# Fitting a nanobody to a pyridoxamine 5'-phosphate oxidase domain protein

Our target is a pyridoxamine 5'-phosphate oxidase N-terminal domain-containing protein. The site combines a largely hydrophobic helical stretch, ending in arginines, with neighbouring strands and loops.

Here is the target: MAILDQLGAEQYVSVTTYRRNGRAVSTPLWVASDGGALVVWTVEGSGKVKRIRNNPRVKIAPCDVRGRVLGESHPGTAEVLPAAHTERVRRLIVKKYGMAARVLVLSSRLRRGRAGTVAVRITLD

And here is our starting nanobody: QLQLVESGGGLVQAGGSLRLSCTASGSDYDMGWFRQGPGKEREFVAYISWSGSITYYADSVKGRFTISRDNAKNTLYLQMNSLKSEDTAVYYCAAFGILDSLGFVWGKGTRVTVSS

Co-folded model of the target and the binder:
């Protein structure tokens, strides 16, 4: 629980997902706490979302904006949430990140539409 | 990787004007300007869509600043008029909507100092 709160307070977390051949791919992401879990808001149809649907095992570490790991990596499980959850998670991200998130939501909506983004829930082992 | 390089910062008198530039390694991004004043958090300044057709401004700069882009040159601009001391900050170019990610790519920043 203390680790979950620390990760949820980070500016960025590096989320590591795995290809079918086991190769790791890490992505720096914005993150928010959501009732005993972490949530991220990301692009539907992205590589990370496809990888999570194939293999839900992930690792999470604090990182900088470029993805340079700043602390300990923690194993967890990721779940791509049904579309009904995207708006609530987007609001959590906007609450945490302010105007930067509002501009990103505008940009994403104009480029991808509402259905072009998805929420992912991450629980730690 | 997308690279953003800002230029055009400097020292300018209050009431004066300054034009910032940001060169990107591509043009299919929504873009914007943010700034960070002394002892403050980074704050939004202006946004422009990838086509240039939609713009949006923070209330504090509306009417004084104009964001624009030249996609043939992969360059983003911020025209700053009627500058005030509170506009003193490091100004950052930002790009949004990178293919697989919902995040920002930031430039290194350019310093603007507005003297009284």
């Amino acid at each position: 629980m203390a680790i979950l709160d620390q990760l949820g307070a980070e500016q960025y977390v590096s989320v590591t997902t795995y290809r079918r051949n086991g190769r790791a791919v890490s992505t720096p992401l914005w993150v928010a706490s959501d009732g005993g879990a972490l949530v991220v808001w990301t692009v539907e149809g992205s590589g990370k979302v496809k990888r999570i649907r194939n293999n839900p095992r992930v690792k999470i570490a604090p990182c900088d904006v470029r993805g340079r790991v700043l602390g300990e990596s923690h194993p967890g499980t990721a779940e791509v949430l049904p579309a009904a959850h995207t708006e609530r998670v987007r609001r959590l991200i906007v609450k945490k990140y302010g105007m930067a998130a509002r501009v990103l939501v505008l940009s994403s909506r104009l480029r991808r539409g509402r259905a072009g983004t998805v929420a992912v829930r991450i629980t730690l082992d | 990787q997308l690279q953003l390089v800002e230029s055009g910062g400097g020292l300018v008198q209050a009431g004066g004007s300054l034009r910032l530039s940001c060169t990107a390694s591509g043009s299919d991004y929504d873009m914007g300007w943010f700034r960070q004043g002394p002892g403050k958090e980074r704050e939004f300044v202006a946004y422009i869509s990838w086509s240039g057709s939609i713009t949006y401004y923070a209330d504090s700069v509306k009417g004084r600043f104009t964001i624009s882009r030249d996609n043939a040159k992969n360059t983003l601009y911020l025209q700053m008029n009627s500058l005030k001391s509170e506009d003193t900050a490091v100004y950052y170019c930002a790009a949004f909507g990178i293919l697989d990610s919902l995040g920002f790519v930031w430039g290194k920043g350019t310093r603007v100092t507005v003297s009284s």

We number each chain sequentially, without an antibody scheme. Every structure and binding outcome here is computed, and nothing has been measured.

At the start, the nanobody's Phe34, Phe44, Tyr47 and Phe96 lie against the target helix around Val103, while its third binding loop reaches the strand carrying Trp41. Each variant mutates the nanobody, and we compare it with the current lead, the best design up to that point.

## 1. Positions 30 and 104

We begin with serine in place of Asp30, which hydrogen-bonds to the target's Ser107, and tryptophan in place of Phe104, which rests against target Trp30, Ala100 and Leu104. Predicted affinity falls sharply. No reliable binding pose emerges. The lost carboxylate or the larger ring could be responsible.

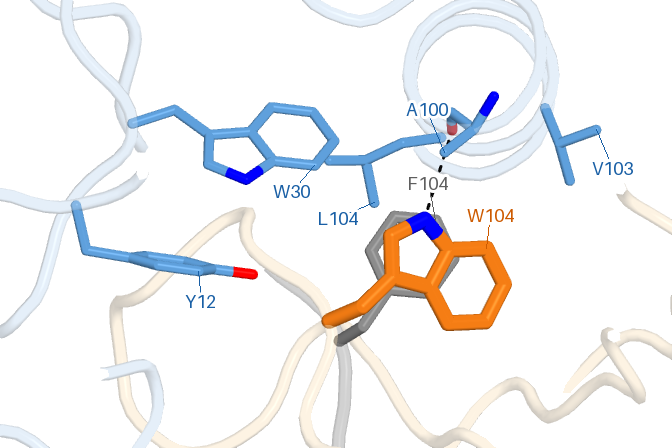
Tryptophan in place of Phe104 near target Trp30, Ala100 and Leu104, with the old side chain gray, the new one orange and target residues blue. Dashes in these pictures mark polar contacts in a single prediction; the discussion ignores those that don't recur across predictions.

## 2. Position 102

Next comes proline in place of Leu102, which nestles among the target's Trp41, Thr42, Val43, Leu104 and Thr117. This variant is expected to be a weaker binder. Proline meets target Tyr12 and Pro28 instead, and the binder's Asp100 loses its hydrogen bonds to target Gly47 and Lys48. Proline's constrained backbone probably redirects the loop.

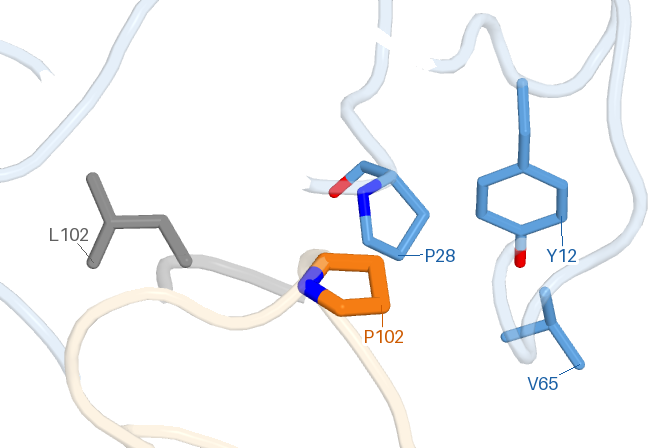
Proline in place of Leu102 near target Tyr12, Pro28 and Val65, with the old binder overlaid on the new pose.

## 3. Positions 47 and 96

Now take phenylalanine in place of Tyr47 and asparagine in place of Phe96. The tyrosine covers target Val103, Leu106 and Ser107, while Phe96 covers Val103 and Leu104. The pair is predicted to be harmful. Phe47 keeps the same partners, but Asn96 only grazes the helix, and the binder's Gly97 loses its backbone hydrogen bond to target Arg112. Lost packing at 96 is the likelier cause.

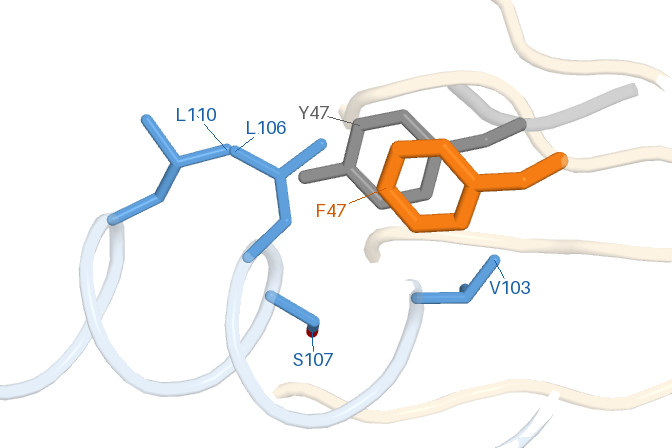
Phenylalanine in place of Tyr47, beside target Val103, Leu106, Ser107 and Leu110.

## 4. Position 98

What about asparagine in place of Ile98, which only brushes the target's Arg112? Predicted affinity falls. Asparagine is just as peripheral, but the binder's Leu102 loses contact with target Val43, even as Asp100 gains a salt bridge to target Lys48. The effect may come indirectly, through loop shape.

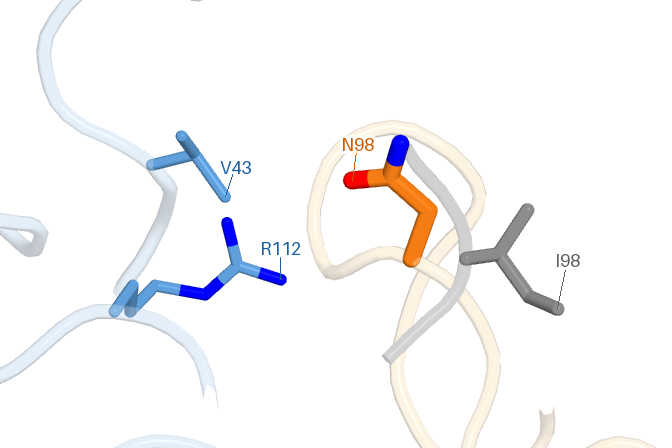
Asparagine in place of Ile98, with target Val43 and Arg112.

## 5. Positions 30 and 100

Here we put leucine in place of both Asp30 and Asp100. The first hydrogen-bonds to target Ser107, and the second lies against target Ser46 and bonds to Gly47 and Lys48. We expect a much weaker binder. The complex has no dependable pose, plausibly because leucine's side chain cannot replace the hydrogen bonding of either carboxylate.

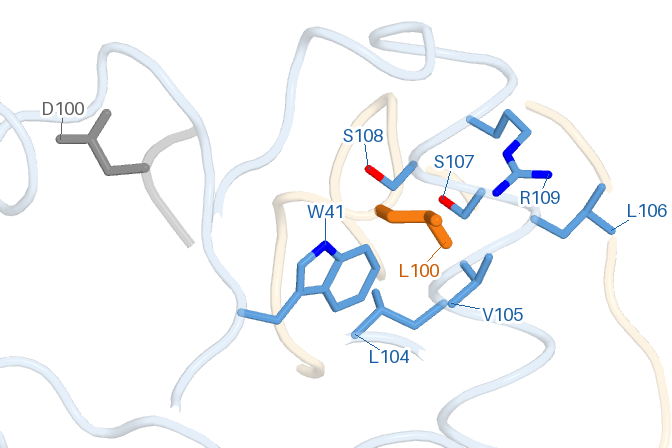
Leucine in place of Asp100, overlaid on the earlier design's pose, with target Trp41 and Leu104 through Arg109.

## 6. Positions 47 and 102

This variant has asparagine in place of Tyr47, which lies on target Val103, Leu106 and Ser107, and isoleucine in place of Leu102, which sits against the target's Trp41 strand. Predicted affinity falls, and the nanobody's placement becomes uncertain. Removing the ring may uncover the helix, or isoleucine's branching may fit the strand poorly.

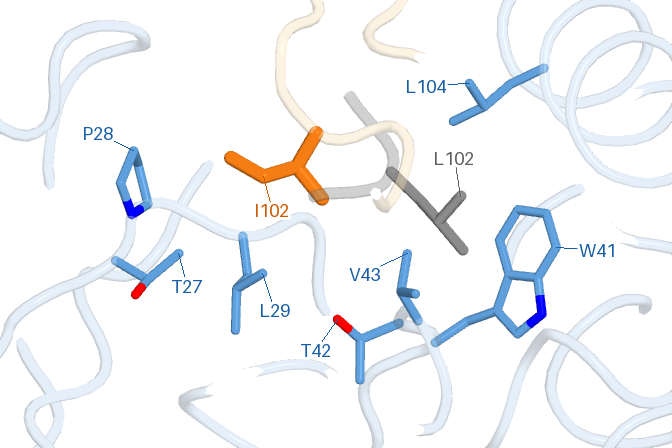
Isoleucine in place of Leu102, overlaid on the earlier design's pose, with target residues including Trp41, Thr42 and Val43.

## 7. Positions 98 and 104

Consider valine in place of Ile98, at the fringe of target Arg112, with isoleucine in place of Phe104, against target Trp30, Ala100 and Leu104. Predicted affinity rises, and this becomes the current lead. Ile104 keeps the ring's partners, Val98 makes no lasting contact, and the binder's Gly97 loses its bond to Arg112. A compact side chain may suit the patch at Trp30, but we cannot credit either mutation alone.

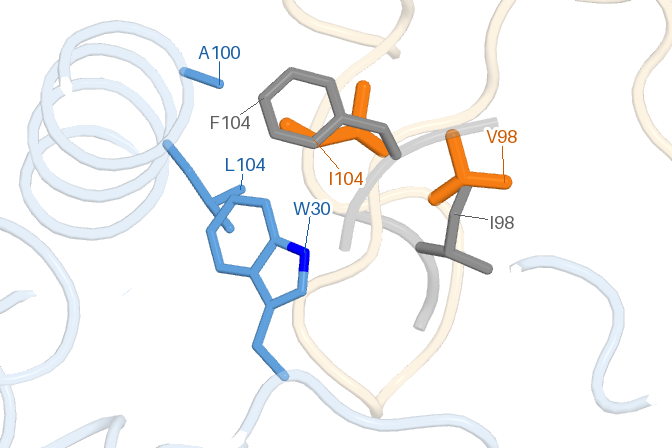
Isoleucine in place of Phe104 and valine in place of Ile98, with target Trp30, Ala100 and Leu104.

## 8. Positions 29 and 30

We try phenylalanine in place of Tyr29, which skims target Arg111, and arginine in place of Asp30, the partner of target Ser107. Together they are predicted to be very harmful. No convincing pose remains. Repulsion from Arg111 is a reasonable guess, although the variants with neutral residues at 30 suggest that losing aspartate may be enough.

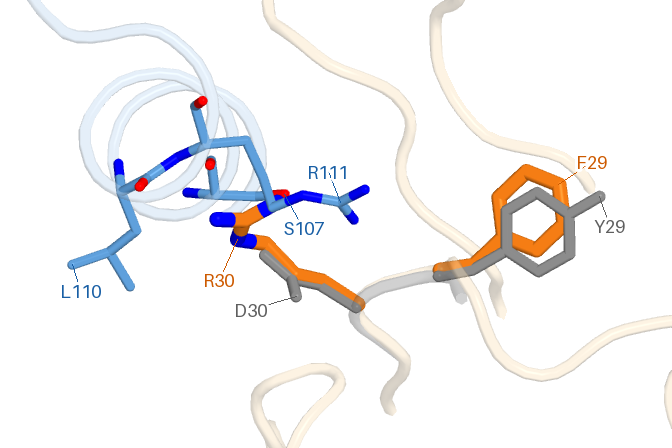
Arginine in place of Asp30 and phenylalanine in place of Tyr29, with target Ser107, Leu110 and Arg111.

## 9. Position 104

Suppose we put leucine in place of Ile104, which touches target Trp30, Ala100 and Leu104. The result is expected to be a weaker binder. Leucine keeps Trp30 and Ala100 and adds a backbone hydrogen bond to target Tyr12, but loses the target's Leu104. These side chains are isomers, so shape seems to matter here.

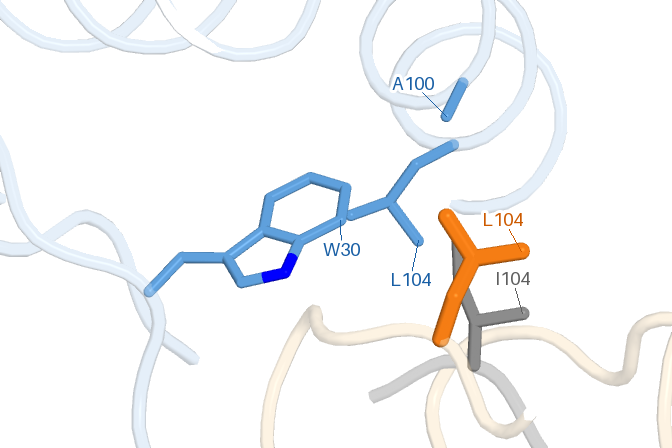
Leucine in place of Ile104, beside target Trp30, Ala100 and Leu104.

## 10. Positions 47 and 102

Now we have aspartate in place of Tyr47 and methionine in place of Leu102. In the current lead, the tyrosine meets target Val103, Leu106 and Leu110, and the leucine meets Trp41, Thr42, Val43 and Thr117. Predicted affinity falls steeply, leaving no trustworthy pose. A charge against that hydrophobic helix is probably costly, though methionine may contribute.

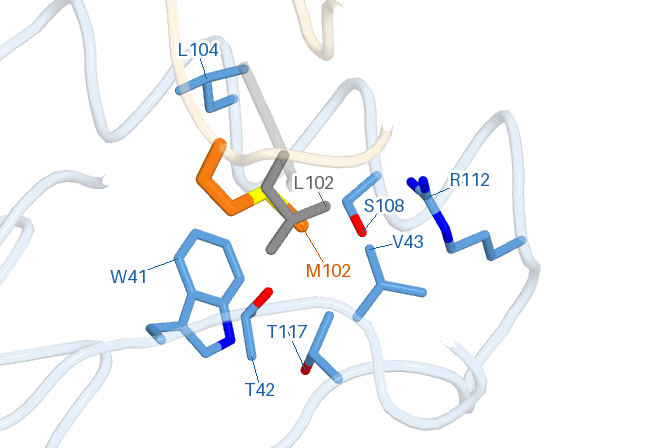
Methionine in place of Leu102, with target residues including Trp41, Thr42, Val43 and Thr117.

## 11. Position 28

Next is asparagine in place of Asp28, which makes a backbone hydrogen bond with target Arg111. The mutation is predicted to be harmless, with essentially no change, so we keep the current lead. The bond survives, presumably because it does not need the side chain's charge.

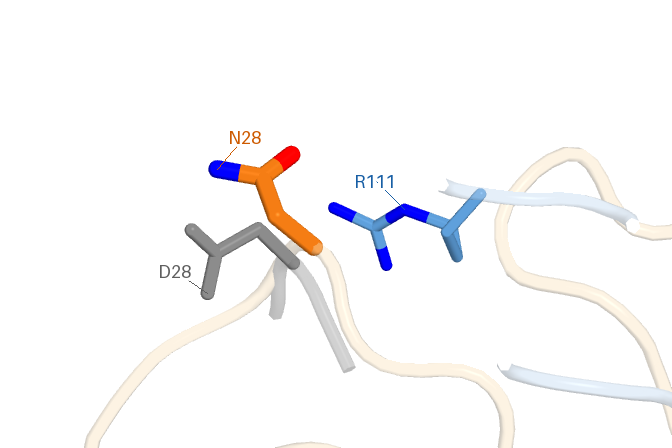
Asparagine in place of Asp28, beside target Arg111.

## 12. Position 30

Take proline in place of Asp30, which both touches and hydrogen-bonds to target Ser107. This is expected to be a far weaker binder, and it finds no settled pose. Here position 30 alone is responsible. The lost aspartate is a likely reason, though proline may also distort the backbone.

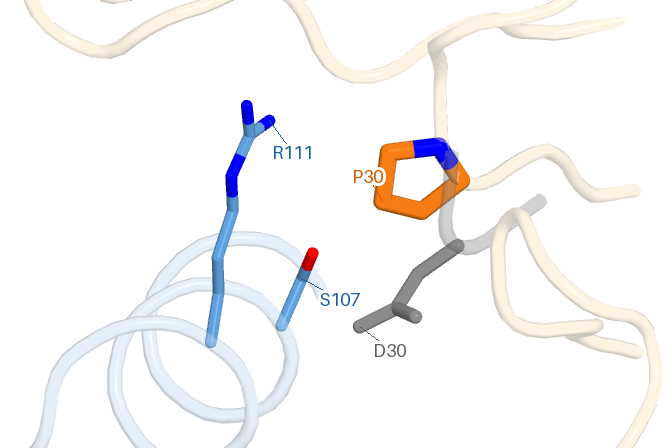
Proline in place of Asp30, with target Ser107 and Arg111.

## 13. Position 99

What happens with aspartate in place of Leu99, which has only glancing contact with target Arg112? It is predicted to be helpful, and we carry it forward. Asp99 also hardly reaches Arg112, while the binder's Asp100 gains contact with target Val43. A negative charge may suit this basic neighbourhood, but the direct contacts at 99 do not explain the gain.

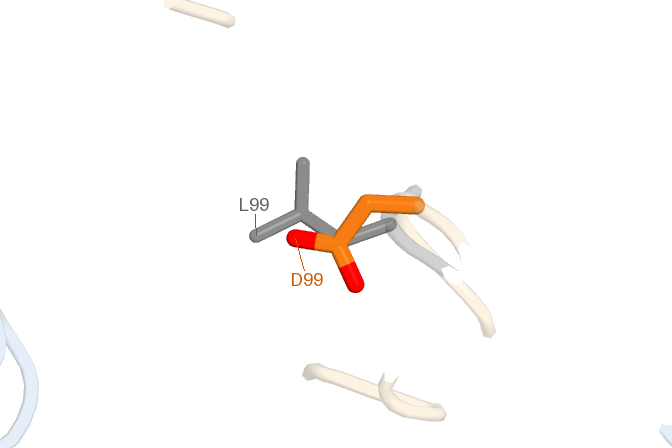
Aspartate in place of Leu99, with no target residue close enough to draw.

## 14. Positions 56 and 104

We pair phenylalanine in place of Tyr56, which leans on target Leu106, with leucine in place of Ile104, on target Trp30, Ala100 and Leu104. Predicted affinity falls a long way. Phe56 keeps its partner, but the new leucine again misses the target's Leu104. The binder's Tyr47 also loses target Leu110, and Asp100 loses a salt bridge to target Lys48. The drop exceeds that for leucine alone, hinting that the hydroxyl matters, although the lead has changed since then.

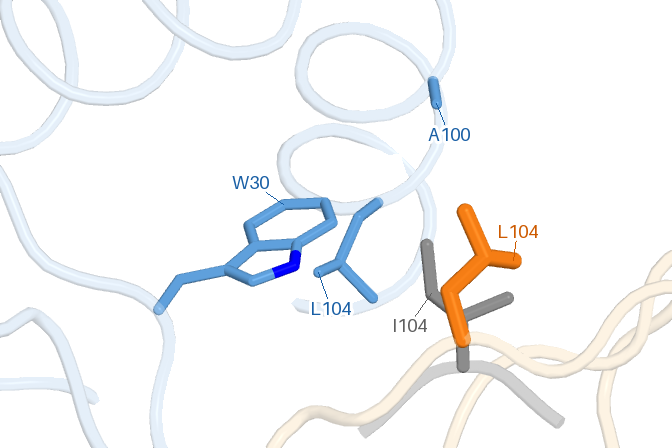
Leucine in place of Ile104, with target Trp30, Ala100 and Leu104.

## 15. Position 96

Here is tyrosine in place of Phe96, whose ring sits on target Val103 and Leu104. The mutation is predicted to be very harmful. Tyrosine keeps both partners and adds target Ser107, so the contacts alone do not account for this. Perhaps its hydroxyl is buried without a good hydrogen bond.

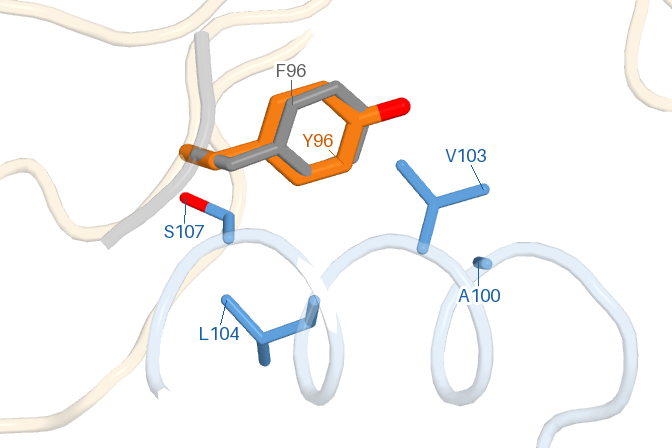
Tyrosine in place of Phe96, beside target Ala100, Val103, Leu104 and Ser107.

## 16. Position 96

Staying over target Val103 and Leu104, we try isoleucine in place of Phe96. Predicted affinity falls. Both contacts persist, but elsewhere the binder's Asp28 loses a salt bridge to target Arg111, Leu102 leaves target Arg112, and Ile104 leaves target Leu104. The plain aromatic ring may help seat the surrounding loops.

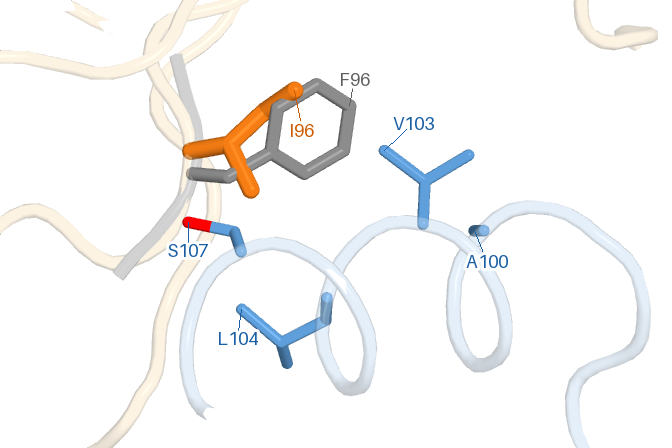
Isoleucine in place of Phe96, beside target Ala100, Val103, Leu104 and Ser107.

## 17. Positions 47 and 103

Now consider phenylalanine in place of Tyr47, which spans target Val103, Leu106, Ser107 and Leu110, with glutamine in place of Gly103, which scarcely meets target Leu104. This variant is expected to be a stronger binder and becomes the current lead. Phe47 keeps every partner, and Gln103 only brushes target Pro28, Val65 and Leu104. The binder's Asp30 gains a salt bridge to target Arg111, while Leu102 loses target Thr117. That bridge may help, but neither mutation is tested alone.

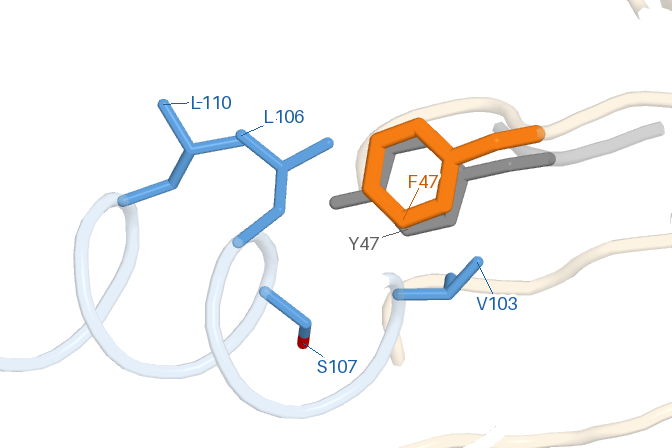
Phenylalanine in place of Tyr47, with target Val103, Leu106, Ser107 and Leu110.

## What this target wants

Variant 17 is our best design, with predicted affinity far above the start and a confidently modelled interface. It carries Phe47, Val98, Asp99, Gln103 and Ile104.

Here is its sequence: QLQLVESGGGLVQAGGSLRLSCTASGSDYDMGWFRQGPGKEREFVAFISWSGSITYYADSVKGRFTISRDNAKNTLYLQMNSLKSEDTAVYYCAAFGVDDSLQIVWGKGTRVTVSS

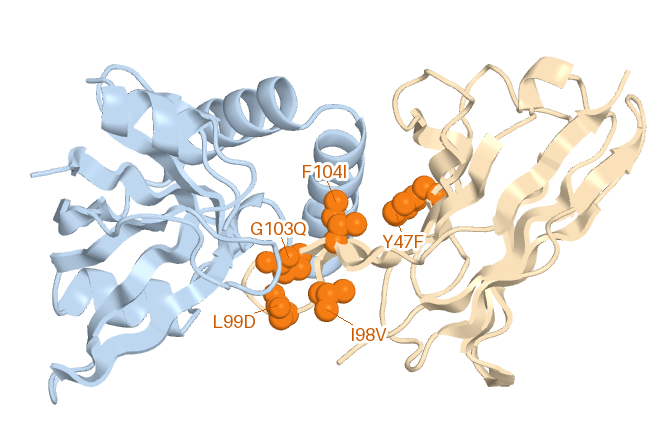
The whole final complex, with the target pale blue, the binder pale orange and side chains that differ from the start as orange spheres.

The predictions favor aromatic cover for the target helix, supplied by the binder's Phe34, Phe44, Phe47 and Phe96. Position 47 accepts tyrosine or phenylalanine, while 96 prefers phenylalanine to everything else tried. They also favor well-shaped aliphatic side chains in the third loop: leucine at 102 against the target's Trp41 strand, and isoleucine at 104 against target Trp30, Ala100 and Leu104.

Around that hydrophobic centre, they favor acidic residues. The binder's Asp30 engages target Ser107 and Arg111, and every variant replacing it loses a reliable pose, though most carry a second mutation. Asp100 pairs with target Lys48, and aspartate at 99 is predicted to help despite little direct contact. The charge at 28 appears dispensable.

Finally, the predictions argue against small polar residues at 47, a hydroxyl at 96, asparagine at 98, proline at 102 and leucine at 104. On this surface, even a mutation that looks conservative can carry a large predicted cost.